Interviewer: A tyrosine on one of the target's helices lies within reach of all three binding loops of our nanobody. The target is an ArsR-type helix-turn-helix protein from Halobacteriales.

Target sequence: MVRDLADDAPELQDVLDALDDPACRRIIMELRDPMTARELADATDIPLSTLYRKLDMLSEASLVDERTEIREDGHHTSRYRITVESVNISLTDDREFDVSIDRPPETTDERLERLWTEVRKET

Starting nanobody: QVQLQESGGGLVQTGGSLRLSCKASGRDSYGFAYAWSRQAPGKQREFVASISGIGGTTYYSGSVKGRFTVSRDNAKETVYLQMNDLKPEDSAVYYCAAREDGSLSTYLDDYDYWGRGTQVTVSS

How should we read what follows?

Designer: All structures and binding effects are computed predictions, not laboratory findings. Numbering is sequential along each chain rather than by an antibody scheme. That tyrosine is the target's Tyr52, and each mutant is built on and compared with the working design, the best so far.

Interviewer: The binder's Asp28, in CDR1, touches target Ser49 and forms a salt bridge with Arg53. How does Asp28Thr affect binding?

Designer: Predicted binding improves, making this the working design. Thr28 has no lasting contact, but the pose shifts, and the binder's Thr57 and Tyr59 gain hydrogen bonds to target Glu66 and His76. The benefit may come from that repositioning.

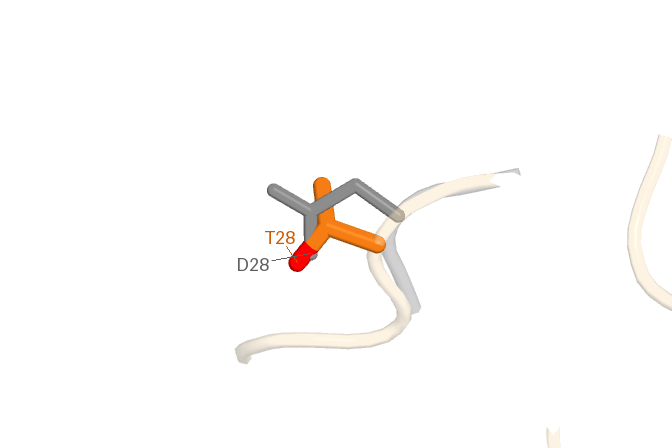
Asp28Thr, with no target residue near enough to draw; close-ups show old side chains in gray, new ones in orange and target residues in blue. Dashes in these pictures mark polar contacts in a single prediction; the discussion ignores those that don't recur across predictions.

Interviewer: Thr106 in CDR3 hydrogen-bonds to target His75 and His76, pairing backbones with the latter. Would Thr106Gln lose grip?

Designer: Yes, its predicted grip loosens greatly, and no reliable pose emerges. Glutamine may be too long for such a close fit against the strand.

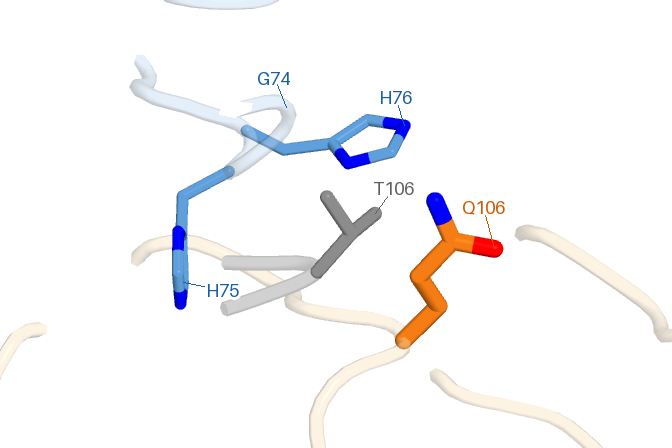
Thr106Gln with target Gly74, His75 and His76.

Interviewer: Asp110 in CDR3 forms a salt bridge with target Arg71. What does Asp110Tyr do to the strength of the complex?

Designer: It weakens the modelled complex sharply, leaving the placement uncertain. A bulky neutral ring probably cannot replace the charge pairing.

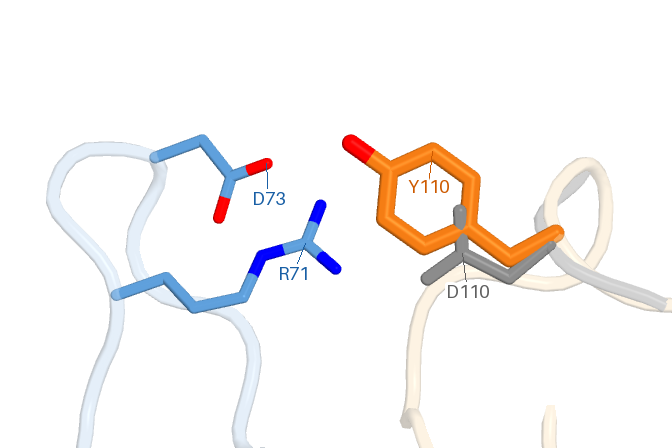
Asp110Tyr with target Arg71 and Asp73.

Interviewer: Glu100 in CDR3 hydrogen-bonds through its backbone to target Tyr52. How would you characterise Glu100Asp?

Designer: As neutral, with predicted binding about the same, so Glu100 stays. Aspartate keeps that bond and adds a salt bridge to target Arg38, while the binder's Tyr30 loses its bond to target Asp56. The changes may cancel.

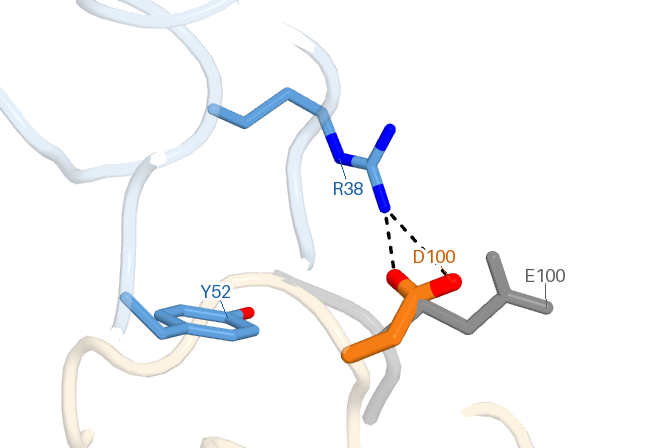
Glu100Asp with target Arg38 and Tyr52.

Interviewer: Tyr59 in CDR2 rests against target Thr68 and His76 and hydrogen-bonds to the histidine. Would Tyr59Glu loosen the hold?

Designer: Yes, severely in the prediction, with no dependable pose. Glutamate lacks the ring's broad surface and may be repelled by nearby target Glu66.

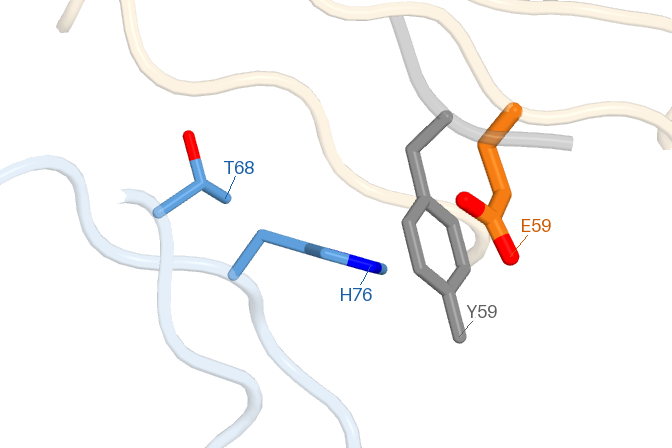
Tyr59Glu with target Thr68 and His76.

Interviewer: Ser103 in CDR3 touches target Thr36 and hydrogen-bonds to the backbone of Ser78. What does Ser103Arg do to the complex?

Designer: It is predicted to weaken it greatly, and the binder finds no convincing position. Arginine probably overfills a space suited to a small hydroxyl.

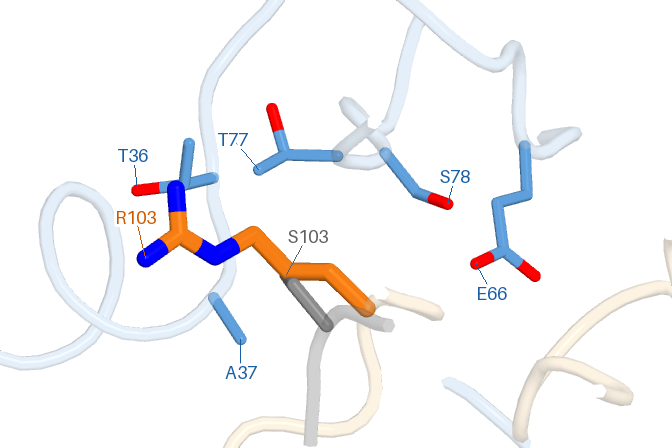
Ser103Arg with target Thr36, Ala37, Glu66, Thr77 and Ser78.

Interviewer: Ile54 in CDR2 nestles among target Tyr52, Leu55, Asp56 and Tyr80. What is the effect of Ile54Asp?

Designer: Predicted binding suffers badly, without a trustworthy pose. Putting a charge into this largely hydrophobic patch, beside the acidic Asp56, is probably costly.

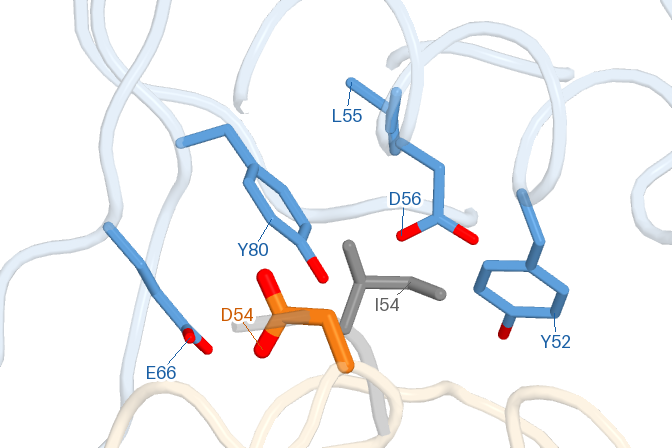
Ile54Asp with target Tyr52, Leu55, Asp56, Glu66 and Tyr80.

Interviewer: The binder's neighbouring Gly55 only grazes target Glu66. Would Gly55Trp lose grip?

Designer: No, its predicted grip tightens, and it becomes the working design. The tryptophan hydrogen-bonds to target Ser59 and lies against Val64, Asp65, Glu66 and Tyr80. Covering that vacant surface apparently outweighs small losses elsewhere, including the contact between binder Ile54 and target Tyr80.

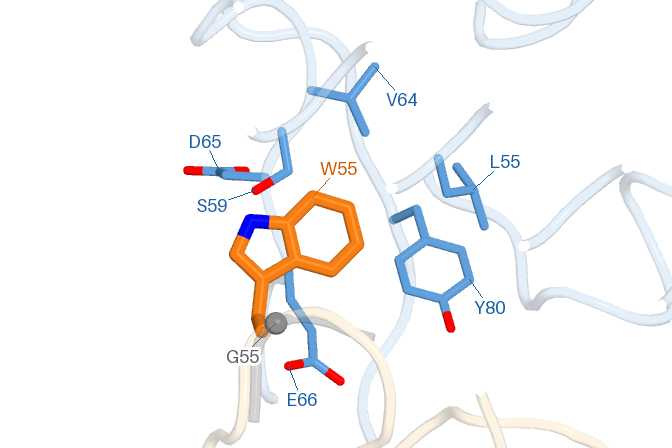
Gly55Trp with target Leu55, Ser59, Val64, Asp65, Glu66 and Tyr80.

Interviewer: Glu100 still meets target Tyr52 through its backbone. What does Glu100Gly do to the strength of the complex?

Designer: It weakens it greatly in the model. The backbone bond survives, but the binder's Tyr30 loses target Tyr52 and Asp56, and its Asp101 loses a bond to target Thr36. Since aspartate is tolerated here, glycine may make the loop too flexible or remove a useful negative charge.

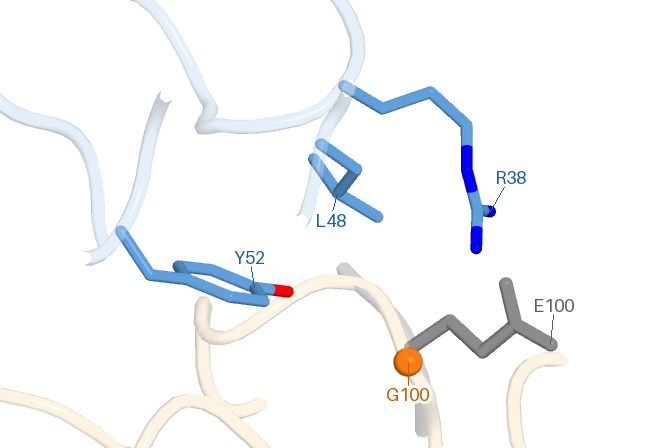
Glu100Gly with target Arg38, Leu48 and Tyr52.

Interviewer: Ser105 in CDR3 only brushes target Arg71, His76 and Thr77. How does Ser105His affect binding?

Designer: Predicted binding is essentially unaltered, so serine stays. Histidine hydrogen-bonds to target Thr77, but the binder's Thr106 and Tyr107 give up contacts with target His75 and Arg71, which looks like an even trade.

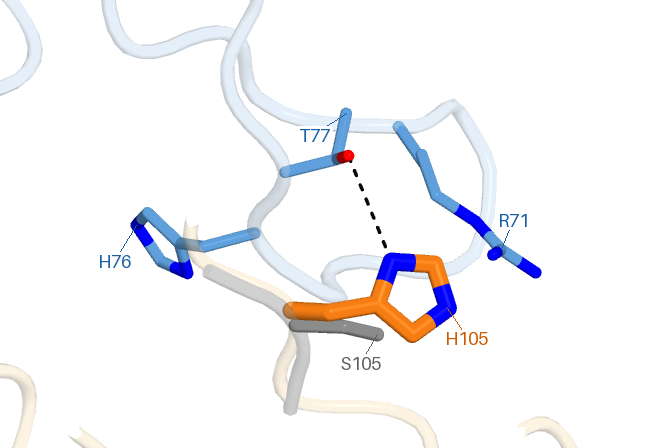
Ser105His with target Arg71, His76 and Thr77.

Interviewer: Gly31 in CDR1 has only slight contact with target Tyr52. Would Gly31Tyr lose grip?

Designer: Yes, its grip is expected to loosen. The new ring reaches target Ser49 and Tyr52, but the binder's Tyr30 and Glu100 both lose their hold on Tyr52. Added bulk here seems to displace existing partners.

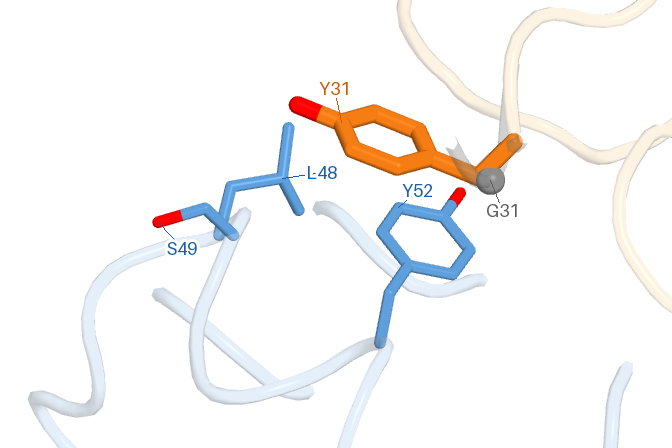
Gly31Tyr with target Leu48, Ser49 and Tyr52.

Interviewer: Asp110 still pairs with target Arg71. What does Asp110Tyr do now that the binder carries Trp55?

Designer: Again the predicted complex is far weaker, with no credible pose. The tryptophan does not appear to compensate for the missing salt bridge.

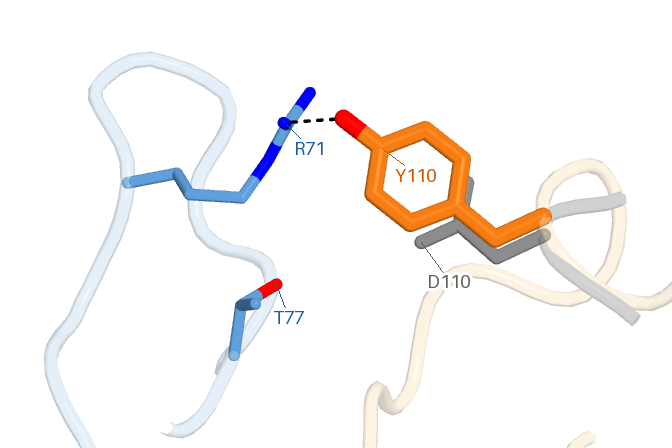
Asp110Tyr with target Arg71 and Thr77.

Interviewer: Thr28 has no stable target contact, while Thr106 bonds to target His75 and His76. How would you characterise Thr28Asp together with Thr106Asp?

Designer: As favourable: predicted binding improves, and both enter the working design. The restored Asp28 regains its salt bridge with target Arg53. Asp106 keeps the backbone pairing and hydrogen-bonds to both histidines, plausibly because it is short and accepts such bonds well. The binder's Arg99 also comes near the like-charged target Arg71. Neither mutation can be credited alone.

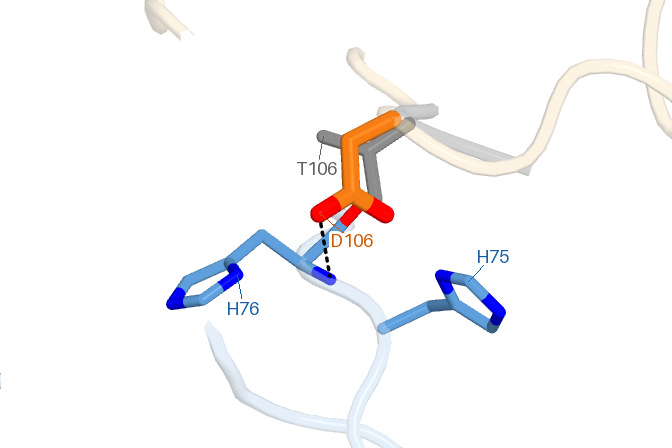
Thr106Asp with target His75 and His76.

Interviewer: Asp101 in CDR3 hydrogen-bonds to target Thr36 and the backbones of Ala37 and Arg38. Would Asp101Glu loosen the hold?

Designer: No, the predicted hold is about the same, and Asp101 stays. Glutamate keeps the backbone bonds and touches Thr36 without bonding to it, suggesting that either acid fits.

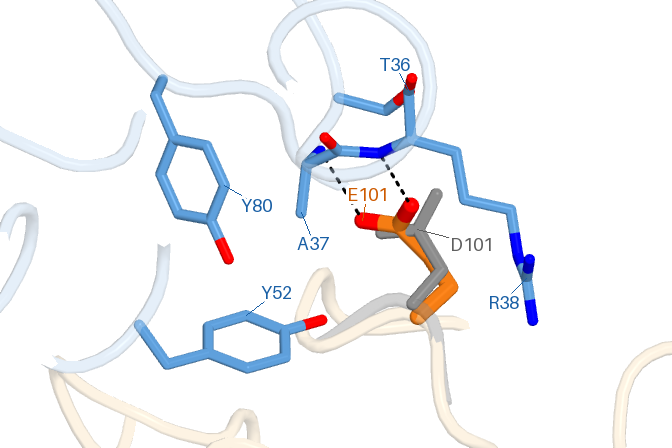
Asp101Glu with target Thr36, Ala37, Arg38, Tyr52 and Tyr80.

Interviewer: Glu100 bonds to target Tyr52, and Tyr107 in CDR3 leans on target Arg71 and His75. What do Glu100Gly and Tyr107Asp together do to the complex?

Designer: They weaken it greatly in the prediction. Asp107 gains a salt bridge to Arg71 but sits near the target's acidic Asp73, and binder Ile54 loses target Tyr52 and Leu55. Glu100Gly is damaging alone in the earlier mutant, so Asp107's share is unclear.

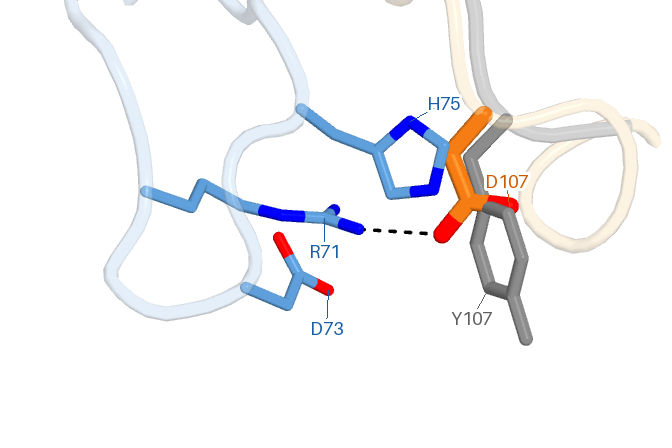
Tyr107Asp with target Arg71, Asp73 and His75.

Interviewer: Asp101 holds target Thr36, Ala37 and Arg38, and Asp106 holds the target's histidine pair. What is the effect of Asp101Phe with Asp106Asn?

Designer: Predicted binding suffers heavily, and no pose is reliable. Phenylalanine's side chain cannot make the acid's hydrogen bonds, a plausible cause, but asparagine's contribution cannot be separated out.

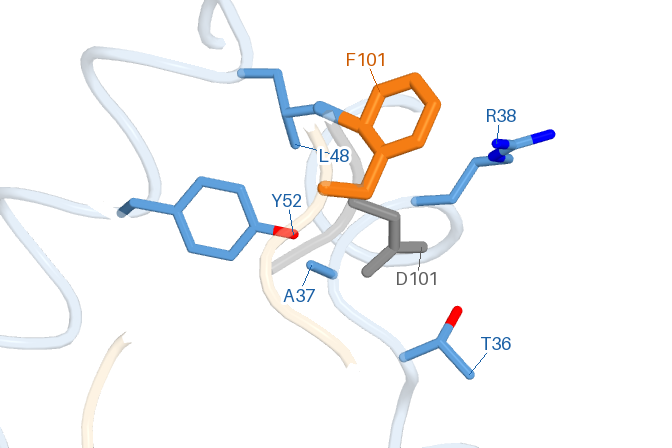
Asp101Phe with target Thr36, Ala37, Arg38, Leu48 and Tyr52.

Interviewer: Tyr30 in CDR1 lies against target Tyr52 and Arg53 and hydrogen-bonds to Asp56. Asp112 in CDR3 forms a salt bridge with target Arg38. Would Tyr30Trp with Asp112Glu lose grip?

Designer: Yes, the modelled grip loosens. Glu112 keeps the salt bridge, while Trp30 touches Tyr52 and Asp56 but loses the hydrogen bond and the Arg53 contact. That points toward the missing hydroxyl, though neither mutation is isolated.

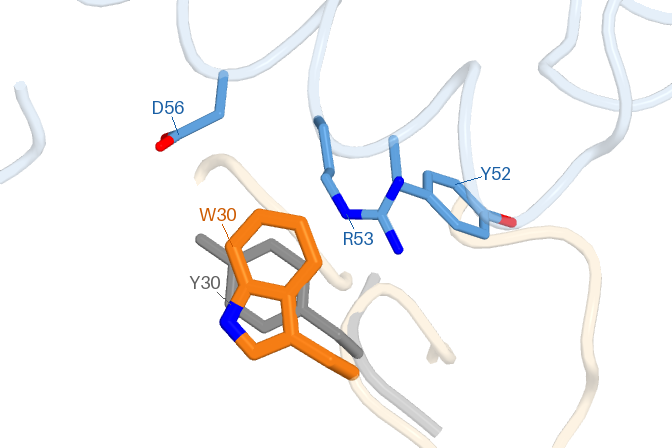
Tyr30Trp with target Tyr52, Arg53 and Asp56.

Interviewer: Which design is best overall?

Designer: The one carrying Gly55Trp and Thr106Asp, with position 28 back to aspartate. It is predicted to bind far better than the start, although confidence in its interface is only moderate.

Final nanobody: QVQLQESGGGLVQTGGSLRLSCKASGRDSYGFAYAWSRQAPGKQREFVASISGIWGTTYYSGSVKGRFTVSRDNAKETVYLQMNDLKPEDSAVYYCAAREDGSLSDYLDDYDYWGRGTQVTVSS

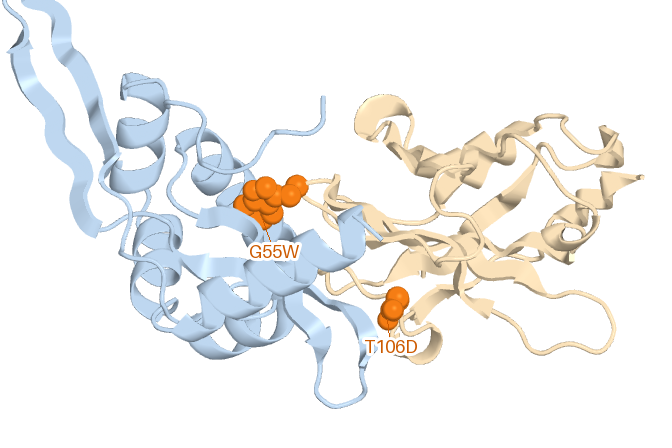
The final complex, with the target pale blue, the binder pale orange and side chains that differ from the start as orange spheres.

Interviewer: So what does this target want from a binder?

Designer: Around target Tyr52, the predictions favour tyrosine at binder position 30, hydrophobic isoleucine at 54 and glycine at 31. They favour tryptophan at 55, covering the surface between target Ser59 and Tyr80, and tyrosine at 59 against target His76.

In CDR3 they favour acids at 100 and 101 near target Arg38, aspartate at 110 facing target Arg71, and small polar residues at 103 and 106 along the target strand around His76 and Ser78. Positions 28 and 105 look more forgiving.

They argue against acids at 54 or 59, glycine at 100, tyrosine at 31 or 110, and long side chains at 103 or 106. A new contact seems to help most when it fills open surface and leaves the hold on target Tyr52 intact.